# Changes to a nanobody against the ribonuclease P protein

Target, the ribonuclease P protein component from Gammaproteobacteria: MSTEAFPKTARLLNARDYKPVFDHSRYKVSNKHFLFLATASQARRPRIGLVIAKKHIPKAVQRNRLKRALREAFRLHQANIPLIDIVVLARKDADKLPPVELRSMINKLIDDIITREARDTKEKDKKATRQQETLHK

Starting nanobody (VHH): EVQLVESGGGLVQPGGSLRLSCAASGFNFGYSYMSWVRQAPGKGLEWVATITATSRYKDYVDSVKGRFTISRDNAKKSLYLQMNSLRAEDTAVYYCAKFNYRRREFDYRGQGTLVTVSS

Predicted starting complex, target first:
Amino acid sequence: MSTEAFPKTARLLNARDYKPVFDHSRYKVSNKHFLFLATASQARRPRIGLVIAKKHIPKAVQRNRLKRALREAFRLHQANIPLIDIVVLARKDADKLPPVELRSMINKLIDDIITREARDTKEKDKKATRQQETLHK
Amino acid sequence: EVQLVESGGGLVQPGGSLRLSCAASGFNFGYSYMSWVRQAPGKGLEWVATITATSRYKDYVDSVKGRFTISRDNAKKSLYLQMNSLRAEDTAVYYCAKFNYRRREFDYRGQGTLVTVSS
């Protein structure tokens, strides 16, 4: 299997997949252009779903550009993403971001969601040492 | 293959400063969480600091907070550790590591660079 491929199993495919994230989101990070919602996943891998509404992003070519950028960022970060399902909602004017700024913004939001989950884990396990891990050789 | 090459270590007096560098190759550096870990003589590995892929979050072991600063340059595929106000207990071999956040594991390390703090 590809090391950084974006298989169908990495996607939220239907209302059944999306609904728990909307109803029970545990982590929310946002800025002017995007809202990321996340909750624990029942899958063996992190998954992503995209909500890019025509009312916010009228042109199809721009909606597809945003989808590609979001999926690419998810694919490249996937080794570090916890077992969560993420729904990304695009807001007004997200399609007007230059490519470099768009990538930078998405990457920062992914950092935010990953670190938010880590902080929750630390709060629940007050006996564990911070980020002390076994090395692989 | 993943390669991490540390440099910048040396002998320094207490209160001194050093800047460690790590040159990375063979993986998507700009999308990886990176850490510094160290091993003092006769002791186990100790996590020192971690930086997120975008540098948006940094975390440190308590004993180095306020003295050490982790940073990265994704364009140069380089990781850095600025060490100020060095103490004898900072003496160790320092390793650059790719950190797998989900597994809570350091995936790789290089040969390390020795920092000796001695009067």

The site is mostly helical. In the starting model, the binder's CDR2 lies along a charged target helix bearing Lys108, Asp111, Asp112 and Arg119. CDR1 and CDR3 meet target Ile114 and the stretch from Leu76 onward, where another helix runs into a loop. Numbering is sequential along each chain and follows no antibody scheme.

All structures and outcomes here are computed predictions, not measurements.

## Step 1: R56S

Binder Arg56, in CDR2, rests against target Lys108 and forms a salt bridge with Asp112. The change to serine is computed to be favorable and is carried forward.

Ser56 still touches Lys108 and hydrogen-bonds to Asp112. Binder Tyr57 loses contact with Asp112, while the backbone of binder Ala53 gains a hydrogen bond to target Asp111. A small polar residue may let CDR2 settle better against the helix.

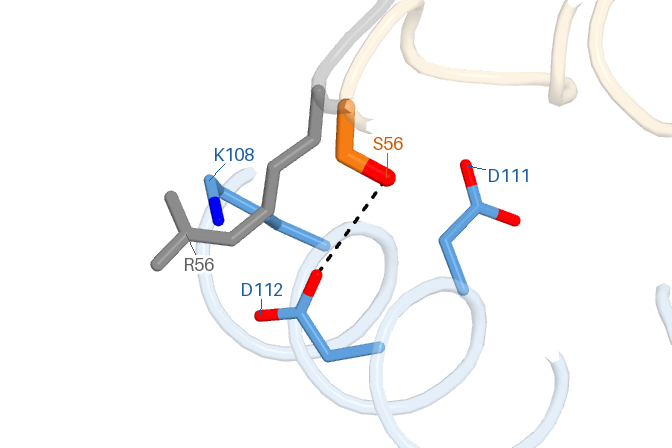
R56S near target Lys108, Asp111 and Asp112, with the old side chain gray, the new one orange and target residues blue. In every panel, a dashed line is a polar contact in that particular model; only those that persist from model to model count as bonds in the text.

## Step 2: N28D

Binder Asn28, in CDR1, only grazes target Leu76. Relative to the best design so far, the predicted effect of aspartate is negative.

Asp28 is just as peripheral, and binder Arg102 loses contact with target Leu83. The local contacts do not explain the result.

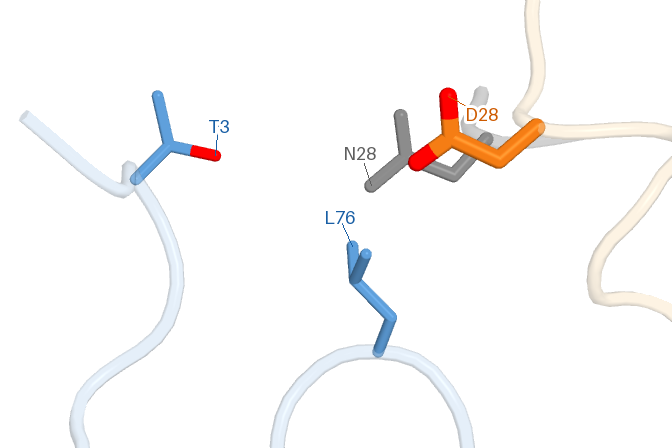
N28D beside target Thr3 and Leu76.

## Step 3: R102Y

Binder Arg102, in CDR3, hydrogen-bonds to the backbone of target Gln78 and lies across Ala79, Ile81, Pro82 and Leu83. Tyrosine is computed to be strongly unfavorable.

The variant cannot be placed reliably on the target. A rigid ring probably cannot imitate arginine, whose flexible chain follows the loop while donating a hydrogen bond.

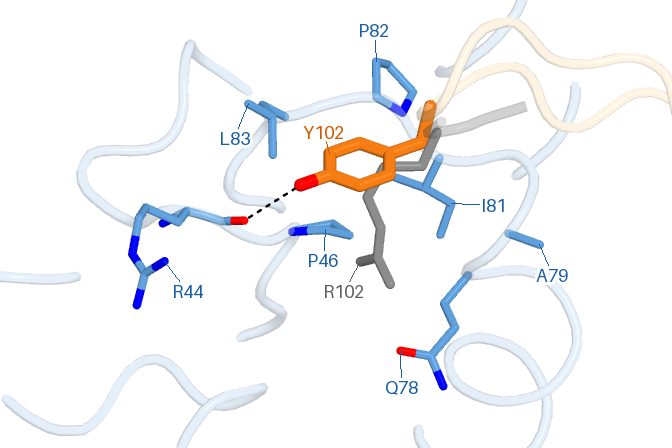
R102Y with target Gln78, Ala79, Ile81, Pro82 and Leu83.

## Step 4: F99Y

Binder Phe99, in CDR3, makes marginal contact with target Asn80. The predicted effect of adding a hydroxyl is about neutral, and the best design so far keeps phenylalanine.

Tyr99 brushes target Asn80 and Gln131, and binder Arg104 gains a hydrogen bond to target Thr121. The position seems to accept either ring.

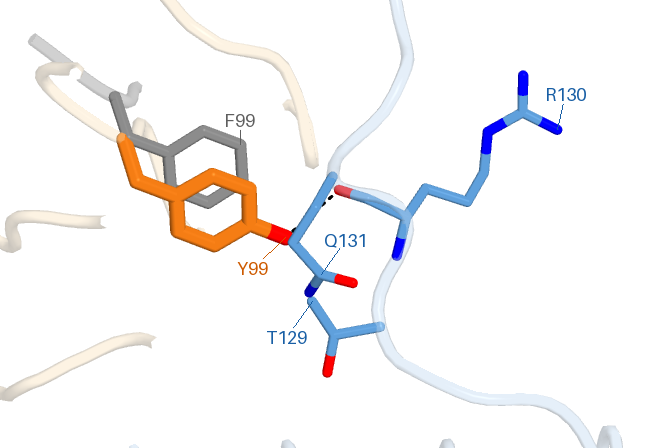
F99Y with target Thr129, Arg130 and Gln131.

## Step 5: F27K

Binder Phe27, in CDR1, has no persistent contact with the target. Lysine here is computed to be unfavorable.

Lys27 has none either, but binder Ser56 loses its hydrogen bond to target Asp112, and binder Arg102 leaves target Leu83. Phenylalanine may support the shape of CDR1, which would make the cost indirect.

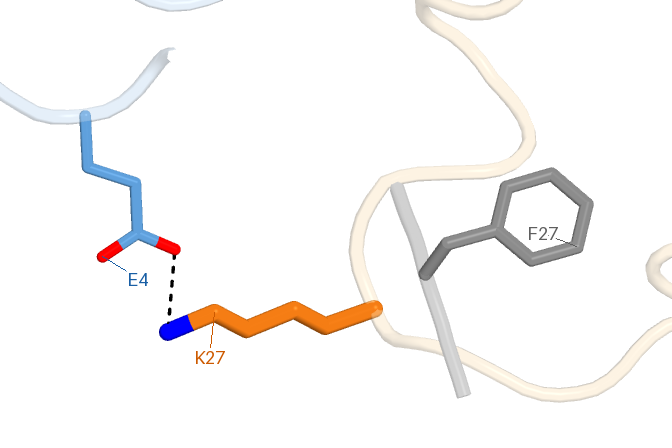
F27K with target Glu4, the old binder overlaid on the new pose.

## Step 6: Y33I, S56G and R104G

In the binder, CDR1 Tyr33 sits against target Asn80 and Ile114, Ser56 engages target Lys108 and Asp112, and CDR3 Arg104 skims target Thr121. The combined predicted effect is strongly negative.

No dependable complex emerges. Losing the ring could remove packing, and the glycines could loosen their loops, but these contributions cannot be separated.

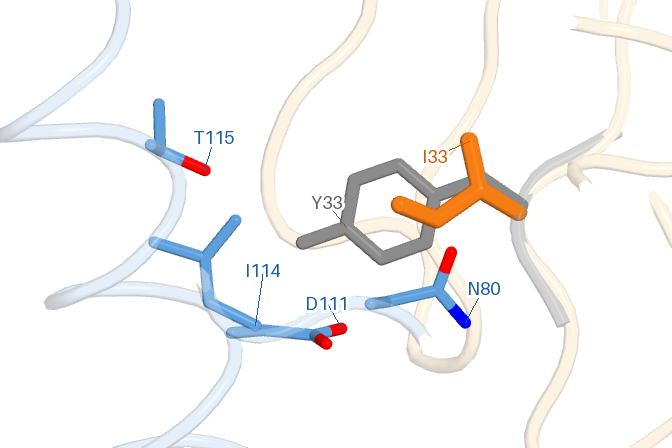
Y33I with target Asn80, Asp111, Ile114 and Thr115, the variant overlaid on the earlier design's pose.

## Step 7: T54Q

Binder Thr54, in CDR2, nestles among target Asn107, Lys108 and Asp111, hydrogen-bonding to Asp111 through both backbone and side chain. The change is computed to be unfavorable.

Gln54 keeps the packing and backbone bond but loses the side-chain bond. New contacts elsewhere, including a bond from binder Ser56 to target Lys108, do not compensate. Threonine's short reach probably positions its hydroxyl well for the carboxylate.

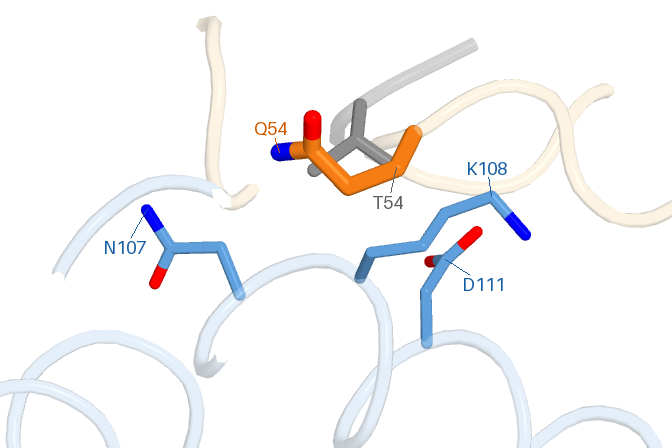
T54Q among target Asn107, Lys108 and Asp111.

## Step 8: Y33H, Y101N and R102L

Binder Tyr33 and CDR3 Tyr101 both touch target Asn80 and Ile114, with Tyr101 also covering target Pro82 and Ala118. Binder Arg102 spans target Gln78 to Leu83. Together, the changes are computed to be strongly unfavorable.

His33 retains its packing and bonds to target Asp111. Asn101 bonds to the target backbone at Ala79 and Asn80 but gives up Pro82, Ile114 and Ala118, while Leu102 moves to target Arg45. Binder Thr52 and Ser56 also lose hydrogen bonds. The new polar contacts apparently cannot replace what is lost, though no single change can be blamed.

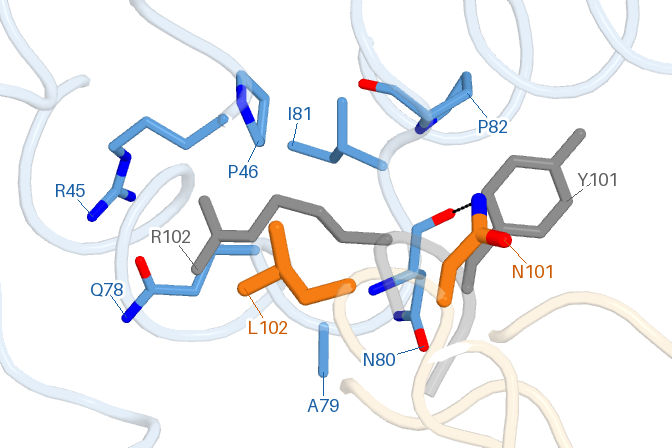
Y101N and R102L with target Arg45 and Gln78 through Pro82, the old binder overlaid on the new pose.

## Step 9: Y31N

Binder Tyr31, in CDR1, leans on target Leu76 and His77, and its backbone hydrogen-bonds to Asn80. With asparagine, the predicted effect is strongly negative.

The binder's placement becomes uncertain. A small amide likely cannot cover the leucine and histidine as an aromatic ring does.

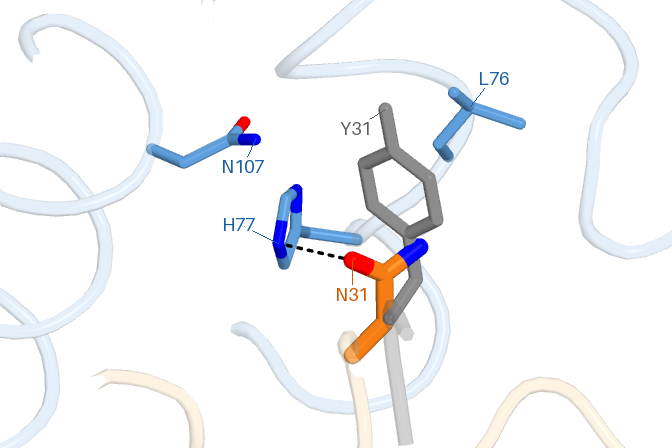
Y31N near target Leu76, His77 and Asn107.

## Step 10: T54H, R102M and R104L

Binder Thr54 bonds to target Asp111, binder Arg102 bonds to the backbone of target Gln78, and binder Arg104 just reaches target Thr121. This set is computed to be highly unfavorable.

There is no reliable pose to inspect. Removing the threonine hydroxyl and the Arg102 guanidinium plausibly hurts, in line with steps 7 and 3, but each change's share is unknown.

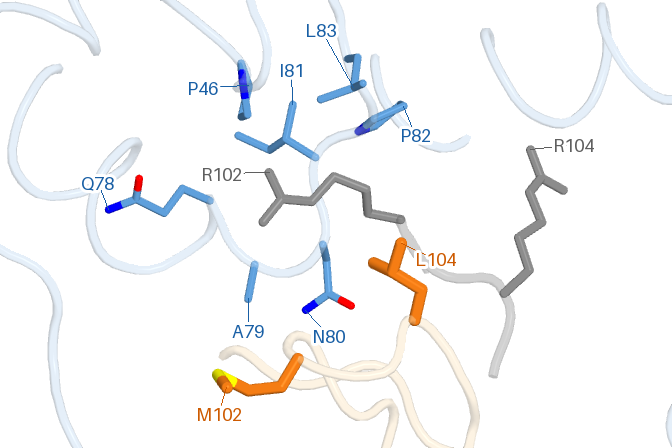
R102M and R104L with target Pro46 and Gln78 through Leu83, the variant overlaid on the earlier design's pose.

## Step 11: N28Y

Binder Asn28, at the fringe of target Leu76, now becomes an aromatic residue. The predicted effect is negative.

Tyr28 makes fuller contact with Leu76, so the contacts offer no explanation. Since aspartate is also unfavorable, asparagine may suit the conformation of CDR1.

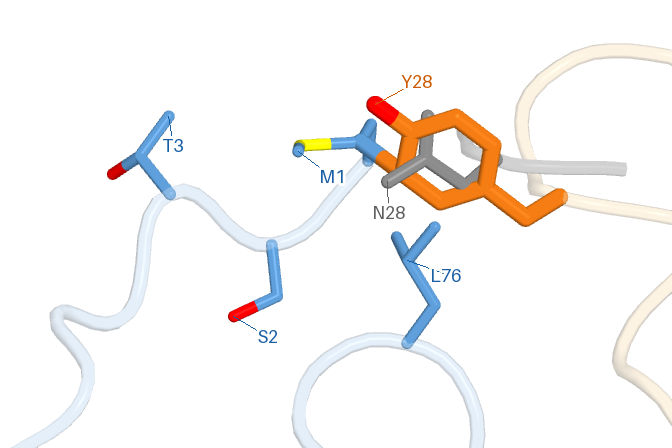
N28Y with target Met1, Ser2, Thr3 and Leu76.

## Step 12: Y57D

Binder Tyr57, in CDR2, lies over target Thr115 and Arg119. Aspartate is computed to be unfavorable.

Asp57 still touches Thr115 and forms a salt bridge with Arg119, but binder Thr52 and Ser56 lose their bonds to target Asp111 and Asp112. Negative charge near those aspartates, or loss of the ring, may unsettle CDR2.

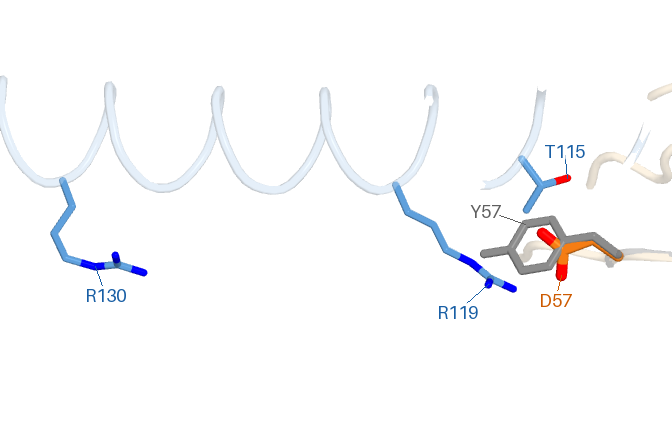
Y57D with target Thr115, Arg119 and Arg130.

## Step 13: Y33W, F99Y and D107E

Binder Tyr33 contacts target Asn80 and Ile114, binder Phe99 grazes Asn80, and binder Asp107, in CDR3, has no lasting target contact. The predicted effect is positive, and all three changes join R56S in the best design so far.

Trp33 preserves the packing and adds a hydrogen bond to target Asp111, while Tyr99 stays marginal and Glu107 unengaged. Binder Ser56 also bonds to Asp111, and binder Asn100 and Arg102 gain contacts with target Ala79. The broad indole is a plausible contributor, and F99Y alone is neutral, but neither W33 nor E107 is tested separately.

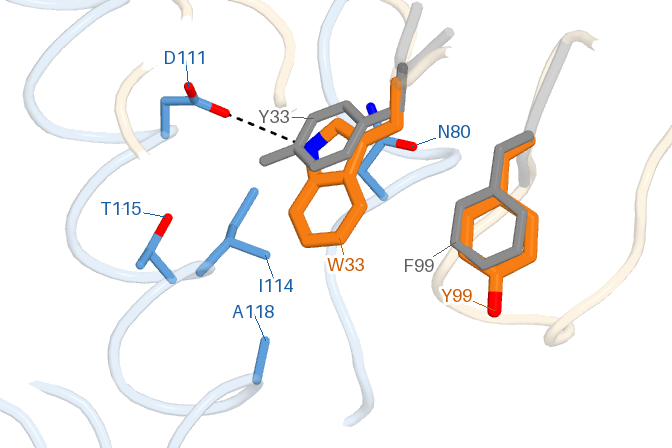
Y33W and F99Y with target Asn80, Asp111, Ile114, Thr115 and Ala118.

## Step 14: Y31R

Binder Tyr31 still covers target Leu76 and His77, with its backbone bonded to Asn80. Arginine is computed to be unfavorable.

Arg31 keeps the packing but loses that bond. The binder shifts, and its Trp33 slides from target Asn80 toward Thr115 and Ala118. Arginine's long chain may replace some of the ring's surface, unlike asparagine, without holding the same alignment.

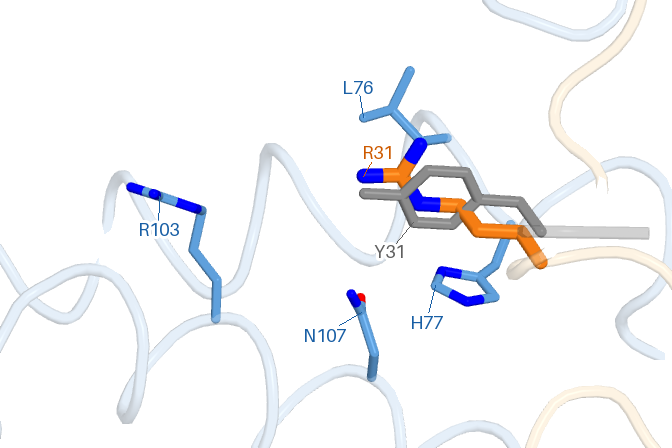
Y31R with target Leu76, His77, Arg103 and Asn107.

## Step 15: T52S

Binder Thr52, in CDR2, hydrogen-bonds to target Asp111. For serine, the predicted effect is positive, and the change is kept.

Ser52 maintains the bond. The backbone of binder Ser56 gains bonds to target Asp111 and Arg119, and binder Tyr57 reaches target Ala118, although binder Trp33 loses its bond to Asp111. Removing the methyl group probably lets CDR2 fit the helix more closely.

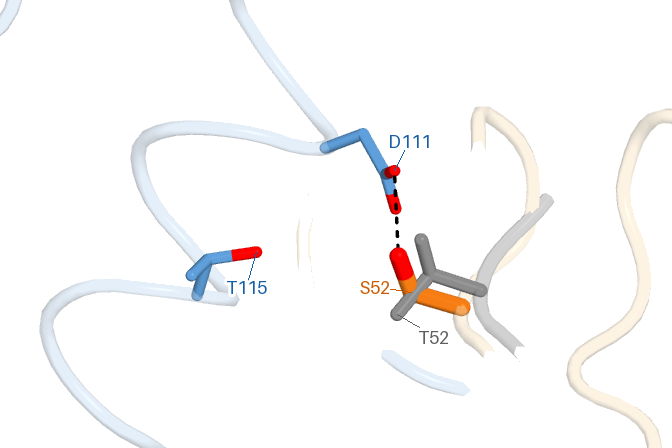
T52S beside target Asp111 and Thr115.

## The design with Y33W, T52S, R56S, F99Y and D107E

Best design overall: EVQLVESGGGLVQPGGSLRLSCAASGFNFGYSWMSWVRQAPGKGLEWVATISATSSYKDYVDSVKGRFTISRDNAKKSLYLQMNSLRAEDTAVYYCAKYNYRRREFEYRGQGTLVTVSS

Compared with the start, these changes are computed to be strongly favorable, and the interface is predicted with confidence.

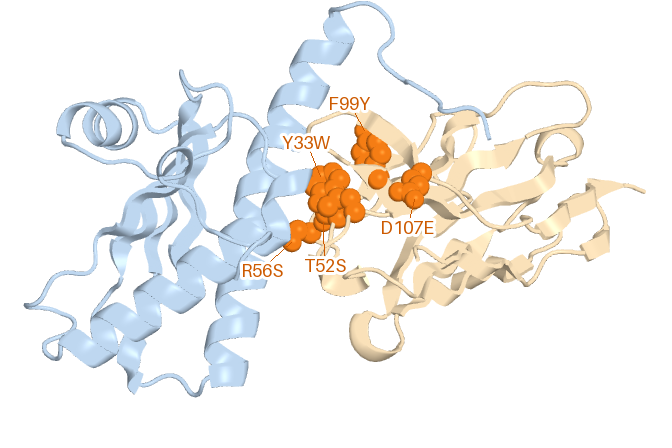
The whole final complex, with the target pale blue, the binder pale orange and side chains that differ from the start as orange spheres.

## What this target wants from a binder

Around target Asp111 and Asp112, the predictions favor short hydroxyl side chains in CDR2: serine at binder positions 52 and 56, and threonine at 54. They favor aromatic surfaces nearby, with binder Tyr31 on target Leu76 and His77, and binder Tyr57 on target Thr115 and Arg119. Binder Trp33 and Tyr101 cover target Asn80 and Ile114, although both positions are tested only in combined changes. Arginine is preferred at binder position 102, where it follows the target loop and bonds to the backbone of Gln78.

The predictions argue against trading the rings at binder positions 27, 31 and 57 for the polar or charged residues tried, lengthening Thr54, or replacing Asn28 or Arg102. They favor a close fit with an intact CDR2 hydrogen-bond network over a salt bridge at position 56 or 57.